Our target is protease B inhibitor 2, from Saccharomycetaceae: MTKNFIVTLKKNTPDVEAKKFLDSVHHAGGSIVHEFDIIKGYTIKVPDVLHLNKLKEKHNDVIENVEEDKEVHTN

We start from this nanobody, numbered sequentially along its chain: EVQLVESGGGLVQPGRSLTLSCAASGSIYSSTAMGWYRQAPGKQRELVAAILSGVTKYADSVKGRFTISRDNAKNSIYLQMNSLRPEDTALYYCARIARGGEGENYWGQGTQVTVSS

A model of the two together, with the target as the first chain:
């Protein structure tokens, strides 16, 4: 059961570290649904909350906030 | 369809405060970046403040004076403007900020803020 989450990165996160996060999302079986330019962040789709929690642990030093995306364009 | 309606603009004296509101209808969700822009006569529209999922960004000229907030229950965002200056005079627009690849922002009609003695 996949879920979408909004993940924002810390203001000064280097592009290299942001790419490592995106690669980790893909390695966890997830995908990037949206990318935000105005505030560095992504909507990601992950298989479940356990995969999300591992991503949060691995990338704790670059993640600013994680929030579950309310159902947007699920159809 | 998304509709954005701004309110709360007006004429105020320098040093006073004003709160702008933007009510959204339609599909405004937590995954959507929202913001306030302003345009003074003869100038380009500029970002004032943006909010995404509790994280905020401000133009340097308003940092410490303006605060953006979001109330998902009311499907609304707000701009608290303190210590207003004449140079804050502008038409203020609420925006649904486009994500990468989405094209243009969605804009409201604007609400006028005039700061004058």
């Amino acid at each position: 059961m996949t879920k979408n989450f909004i993940v924002t990165l810390k203001k000064n996160t280097p592009d290299v570290e942001a790419k490592k996060f995106l690669d980790s999302v893909h390695h966890a079986g997830g995908s990037i649904v949206h990318e935000f330019d105005i505030i560095k962040g992504y909507t990601i789709k992950v298989p479940d909350v356990l995969h999300l929690n591992k991503l949060k642990e691995k990338h704790n030093d670059v993640i600013e906030n994680v929030e579950e995306d309310k159902e947007v364009h699920t159809n | 369809e998304v509709q954005l309606v701004e309110s709360g603009g007006g004429l105020v004296q320098p040093g006073r405060s004003l709160t702008l509101s933007c009510a959204a209808s339609g599909s405004i969700y937590s995954s959507t970046a929202m913001g306030w822009y302003r345009q003074a006569p003869g100038k380009q529209r500029e970002l004032v403040a943006a909010i995404l999922s509790g994280v905020t960004k401000y133009a340097d000229s308003v940092k410490g004076r303006f605060t953006i907030s979001r109330d998902n229950a009311k499907n609304s965002i707000y701009l608290q403007m303190n210590s207003l200056r004449p140079e804050d005079t502008a038409l203020y627009y609420c925006a649904r900020i486009a994500r990468g690849g989405e094209g243009e922002n969605y804009w409201g009609q604007g609400t006028q803020v005039t700061v004058s003695s």

Every structure and binding outcome here is a computer prediction, and none comes from an experiment.

The first trial is R99L. The binder's Arg99, in CDR3, hydrogen-bonds to the target's His34 and lies against both that ring and Phe36. Taken on its own, R99L appears to disfavor binding in the model. The variant cannot be placed reliably on the target, so we can only suspect that the arginine's reach or polar tip helps here.

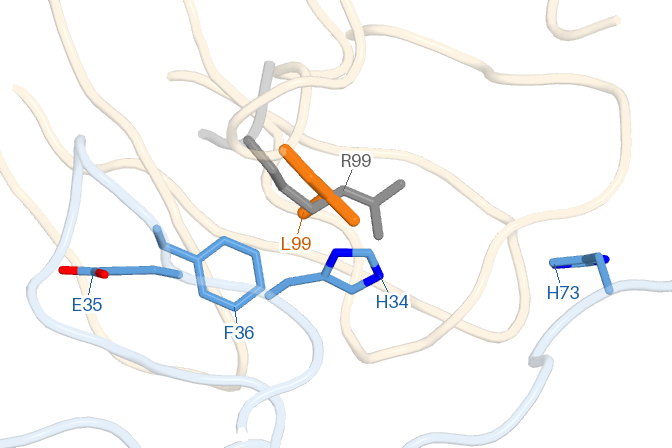
R99L near the target's His34 and Phe36, with the old side chain gray, the new one orange and target residues blue. Throughout, dashed lines are the polar contacts of just the one model drawn; a bond that most other predictions lack is treated as absent in the text.

The second trial, A50L+R99F, puts an aromatic ring in place of that arginine and enlarges the binder's Ala50, which touches the target's Ile38 from CDR2. If these mutations are made, predicted binding is likely to be poorer. No dependable complex emerges. Leucine may crowd Ile38, and phenylalanine cannot make the arginine's hydrogen bond, but we cannot separate the two effects.

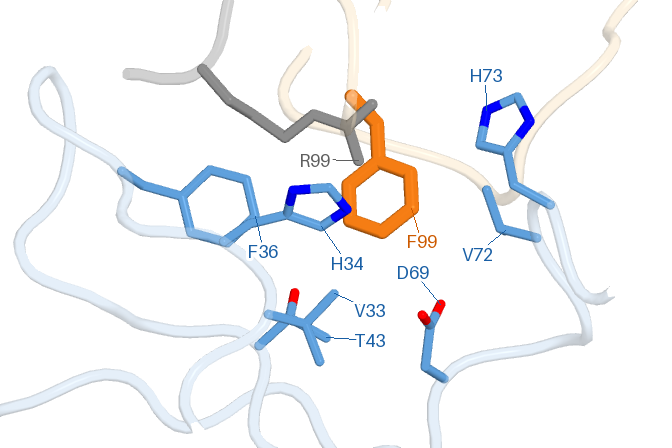
R99F, with the variant laid onto the earlier design's pose, near the target's His34, Phe36 and His73.

Next comes S30R+A50M. The binder's Ser30, in CDR1, hydrogen-bonds to the backbone of the target's Lys70, while Ala50 meets the target's Ile38. Per the model, the pair probably lowers affinity. The binding geometry is uncertain. An arginine might seem suited to the acidic target residues around Lys70, but both mutations put long chains where small ones sat, and either may fit badly.

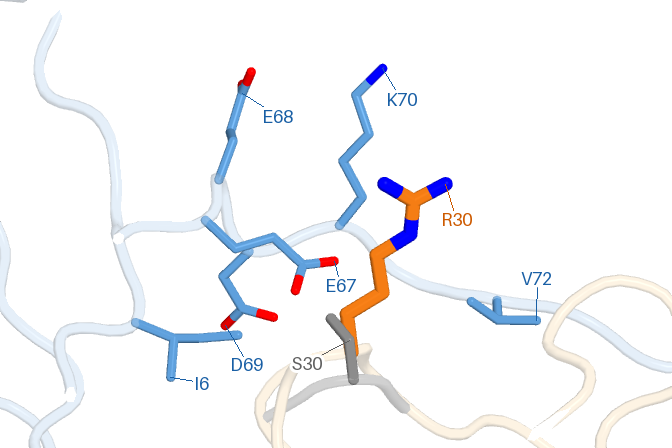
S30R beside the target's Glu67, Glu68, Asp69 and Lys70.

In A50Y+V55L, both mutations fall in CDR2, where Ala50 touches the target's Ile38 and Val55 rests on the target's Thr8 and Ile39. This variant is predicted to show weaker binding than the best design so far, still our starting nanobody. The model finds no convincing arrangement for it. Perhaps this largely hydrophobic patch has little room for extra bulk.

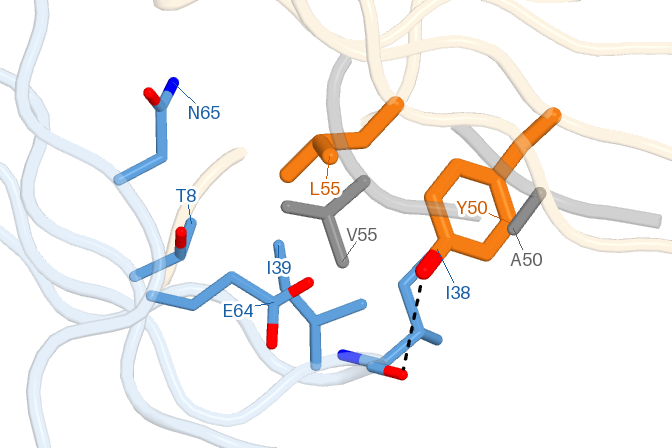
A50Y+V55L with the target's Thr8, Ile38 and Ile39.

S53L+V55M changes that valine again, along with the binder's Ser53, which touches the target's Ile6 and Glu67 and hydrogen-bonds through its backbone to Asn65. The variant's interaction is predicted to lose strength against the starting design. There are no trustworthy new contacts to examine, though losing a small polar residue beside a glutamate could cost something, as could lengthening residue 55.

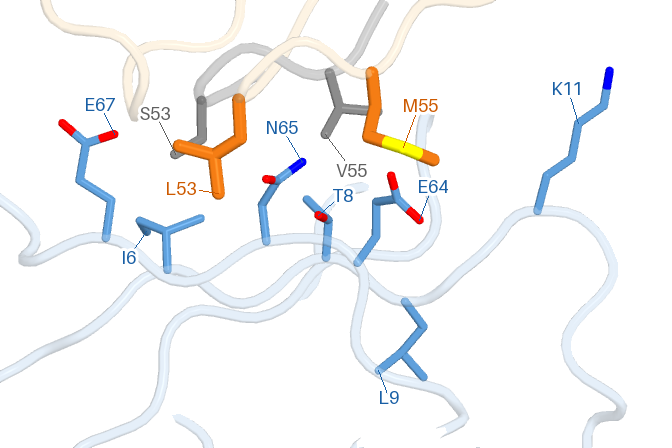
S53L+V55M among the target's Ile6, Thr8, Asn65 and Glu67.

Now consider Y29F+T32W, in CDR1. The binder's Tyr29 leans on the target's Glu71, and Thr32 has no consistent partner. Taken as a pair, these mutations appear to favor predicted binding strongly, and we carry both forward. Phe29 still leans on Glu71, while Trp32 only grazes the target's Phe36. Two hydrogen bonds actually disappear, from the binder's Ser30 to the target's Lys70 backbone and from the binder's Ser31 backbone to the target's Asp69. These contacts do not explain so large a gain, and neither mutation can claim it alone.

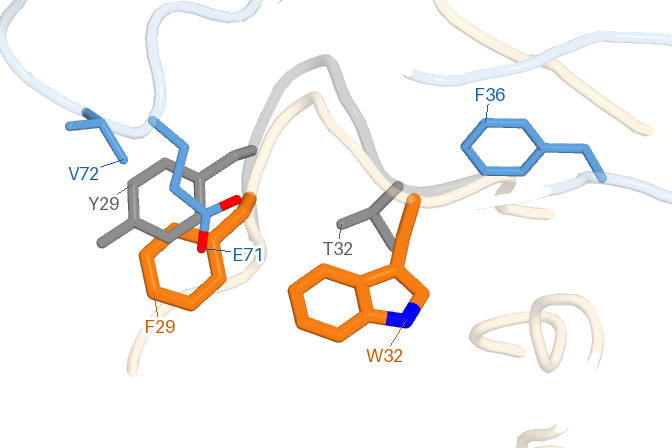
Y29F+T32W with the target's Phe36, Glu71 and Val72.

On this new background we try R99T, replacing the arginine that hydrogen-bonds to the target's His34 and covers Phe36. If R99T is made, binding is expected to be poorer. Thr99 still touches both rings but makes no hydrogen bond to His34, which may account for the loss in this setting.

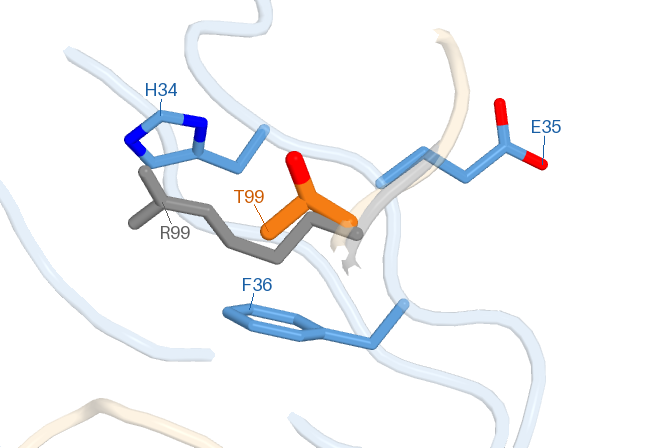
R99T next to the target's His34, Glu35 and Phe36.

The next trial is F29H+S53L. The binder's Phe29 touches the target's Glu71, and Ser53 now hydrogen-bonds to the target's Glu67. Per the model, this combination probably reduces affinity. His29 keeps its neighbor, Leu53 spreads across the target's Ile6, Thr8, Asn65 and Glu67, and CDR1 gains hydrogen bonds. However, the serine's bond is gone, the binder's Leu52 loses the target's Ile6 and Ile39, and the binder's Lys57 also comes off Ile39. The new contacts may be displacing more valuable ones.

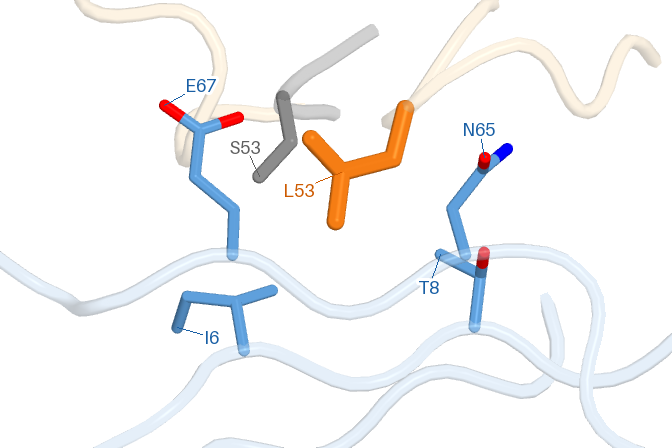
S53L with the target's Ile6, Thr8, Asn65 and Glu67.

V55Y changes just the binder valine that sits on the target's Thr8 and Ile39. The variant is expected to bind far more weakly than the best design so far. The model cannot settle on a bound structure. A reasonable inference is that compact valine fits a space too tight for a tyrosine ring.

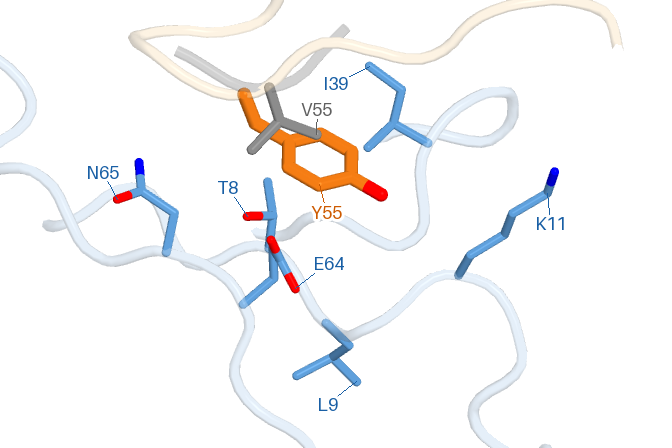
V55Y near the target's Thr8, Lys11 and Ile39.

S53Q+K57V alters two polar CDR2 residues. Ser53 hydrogen-bonds to the target's Glu67, while Lys57 bonds to the backbone of the target's Ile38 and lies along Ile39. The modelled interaction loses a great deal of strength against the best design so far. Gln53 touches the target's Ile6 and Glu67 but bonds to Asn65 instead, and Val57 keeps only the Ile39 contact. Losing either original hydrogen bond could be responsible.

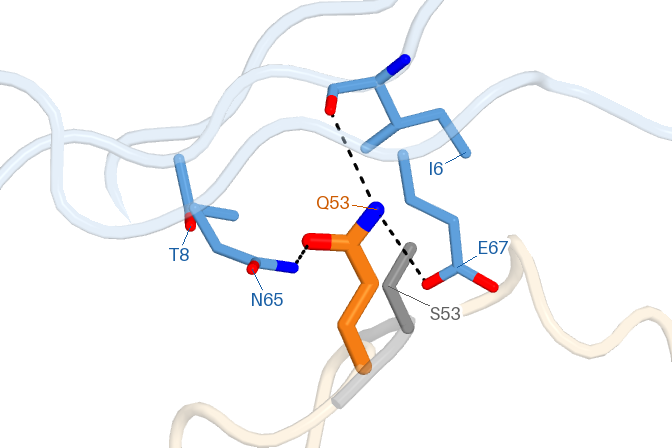
S53Q beside the target's Ile6, Asn65 and Glu67.

With G100K we return to CDR3, where Gly100 makes a backbone-to-backbone hydrogen bond with the target's Glu35. Taken on its own, G100K appears to favor binding in the model, and it joins the best design so far. Lys100 preserves the backbone bond, lies against Glu35 and forms a salt bridge with it. The likely benefit is a complementary charge added without giving up an existing contact.

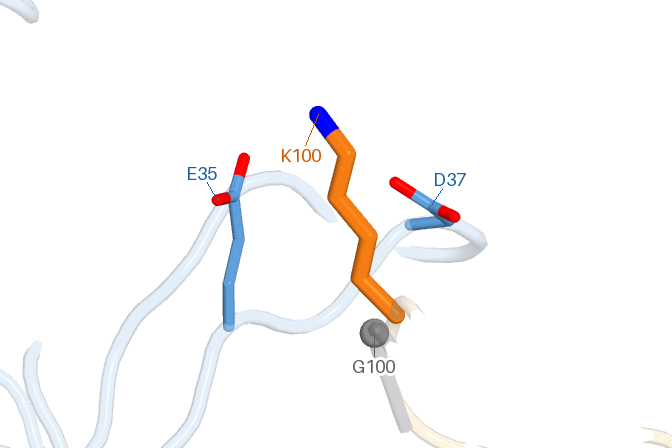
G100K with the target's Glu35 and Asp37.

Next is L52F. The binder's Leu52 nestles among the target's Ile6, Thr8, Phe36 and Ile39. If this mutation is made, predicted binding is likely to be much poorer. We get no reliable placement for the variant. Both side chains are hydrophobic, so shape is the probable issue, with a broad, rigid ring unable to sit where leucine does.

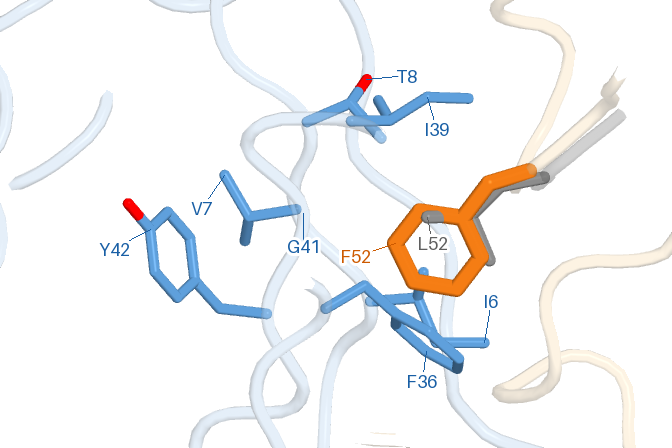
L52F among the target's Ile6, Thr8, Phe36 and Ile39.

In S30G+R99K, the binder's Ser30 by now only brushes the target's Ile6, Asp69 and Lys70, while Arg99 still engages the target's His34 and Phe36. Per the model, the pair probably lowers affinity sharply. Yet Lys99 keeps both ring contacts and the hydrogen bond, and Gly30 still brushes Ile6. The contacts leave the drop unexplained, although glycine might loosen CDR1.

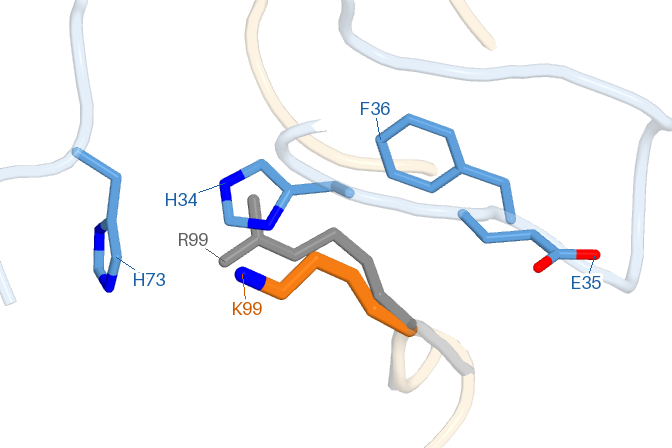
R99K near the target's His34, Phe36 and His73.

I28W+K100Y introduces two aromatic residues. The binder's Ile28 has only a glancing contact with the target's Glu71, and Lys100 holds the salt bridge to the target's Glu35. This variant is predicted to show much weaker binding than the best design so far. Trp28 stretches over the target's Asp69, Lys70 and Glu71, and Tyr100 retains the backbone bond and packing with Glu35. The missing salt bridge is a plausible cause, though the tryptophan may contribute too.

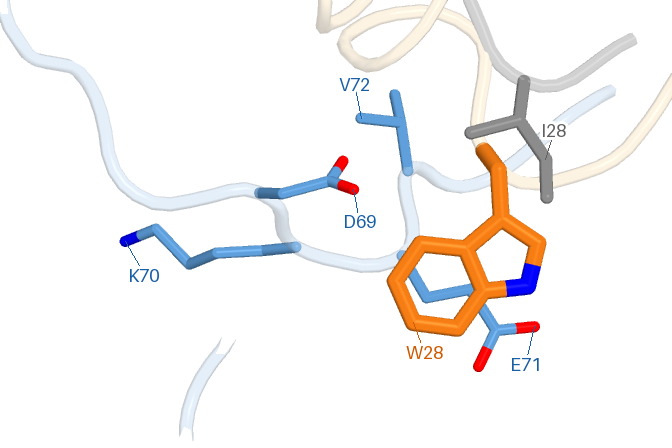
I28W alongside the target's Asp69, Lys70 and Glu71.

A50Y+R99S enlarges the binder alanine beside the target's Ile38 and shortens the binder arginine over the target's His34 and Phe36. The computed interaction loses much of its strength against the best design so far. No credible complex results. Crowding at position 50 would fit the earlier trials, but each of those also carried a second mutation.

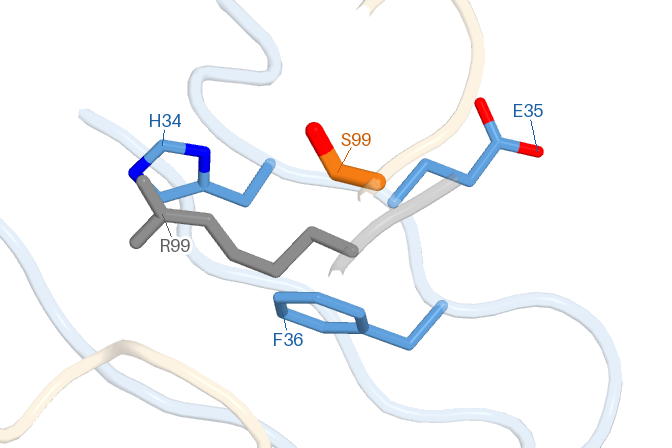
R99S with the target's His34, Glu35 and Phe36.

Now take G26E+K57L. The binder's Gly26 scarcely reaches the target's Thr74, and Lys57 lies on the target's Ile38 and Ile39 while bonding to the Ile38 backbone. Taken together, the mutations appear to disfavor predicted binding. Glu26 finds no stable partner. Leu57 touches both isoleucines but cannot make the hydrogen bond, which suggests, without isolating it, that the lysine's amino group matters.

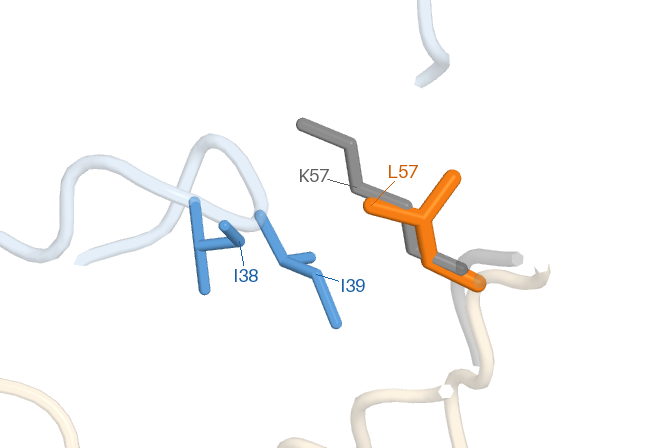
K57L against the target's Ile38 and Ile39.

In G54K+R99T, the binder's Gly54 sits at the fringe of the target's Glu67, and Arg99 has its usual contacts with the target's His34 and Phe36. If both mutations are made, predicted binding is likely to be better, and we keep them. Lys54 only skims the target's Asn65 and Glu67, while Thr99 touches both rings without the hydrogen bond. Elsewhere, the binder's Ile28 and Trp32 settle onto the target's Glu71 and His34, respectively, and Ala50 shifts from the target's Ile38 to Ile39. The binder's Leu47 leaves Ile38, and its Ser53 loses a backbone bond to Asn65.

Remember that R99T alone was unfavorable. Lys54 may add attraction to an acidic patch, or Lys100, acquired since then, may make the arginine's charge dispensable. These trials cannot tell us which.

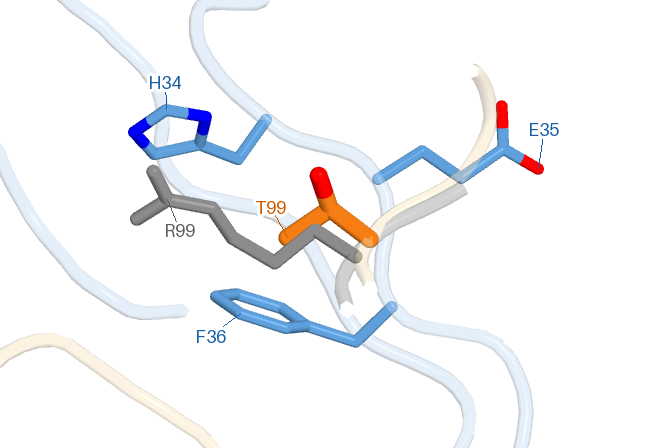
R99T beside the target's His34, Glu35 and Phe36.

That gives us the best design overall, Y29F+T32W+G54K+R99T+G100K, which is predicted to bind far better than the starting nanobody: EVQLVESGGGLVQPGRSLTLSCAASGSIFSSWAMGWYRQAPGKQRELVAAILSKVTKYADSVKGRFTISRDNAKNSIYLQMNSLRPEDTALYYCARIATKGEGENYWGQGTQVTVSS

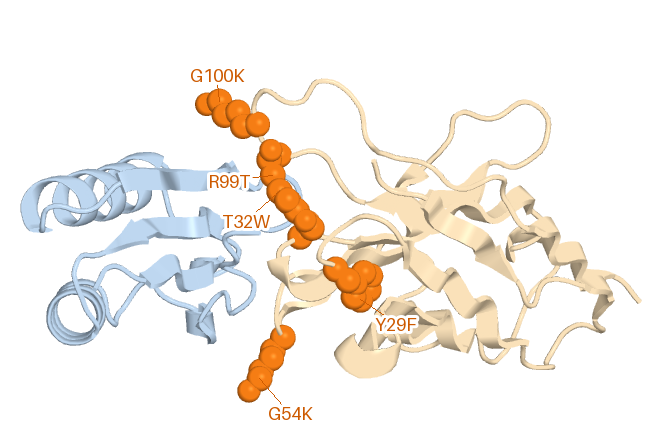
The final complex, with the target pale blue, the binder pale orange and side chains that differ from the start as orange spheres.

So what does this target want from a binder? The predictions favor modestly sized aliphatic residues in CDR2, with Leu52 and Val55 covering the patch formed by the target's Ile6, Thr8, Phe36 and Ile39, and a small Ala50 alongside. The binder's Ile97 covers the target's Ile38. Around that center, they favor polar partners: Ser31 for the target's Asp69, Ser53 for its Asn65 and Glu67, and Lys57 for its Ile38 backbone. Positive charges meet the target's acids, with framework Arg70 at Glu67 and, best supported, Lys100 at Glu35.

The predictions also favor the binder's Phe29 with Trp32, and Lys54 with Thr99, but the evidence supports these only as pairs. They argue against aromatic rings at binder positions 52 and 55 and, less certainly, against bulk at 50 or giving up the polar contacts at 53, 57 and 100. On this surface, a side chain that touches more of the target is not necessarily predicted to bind it better.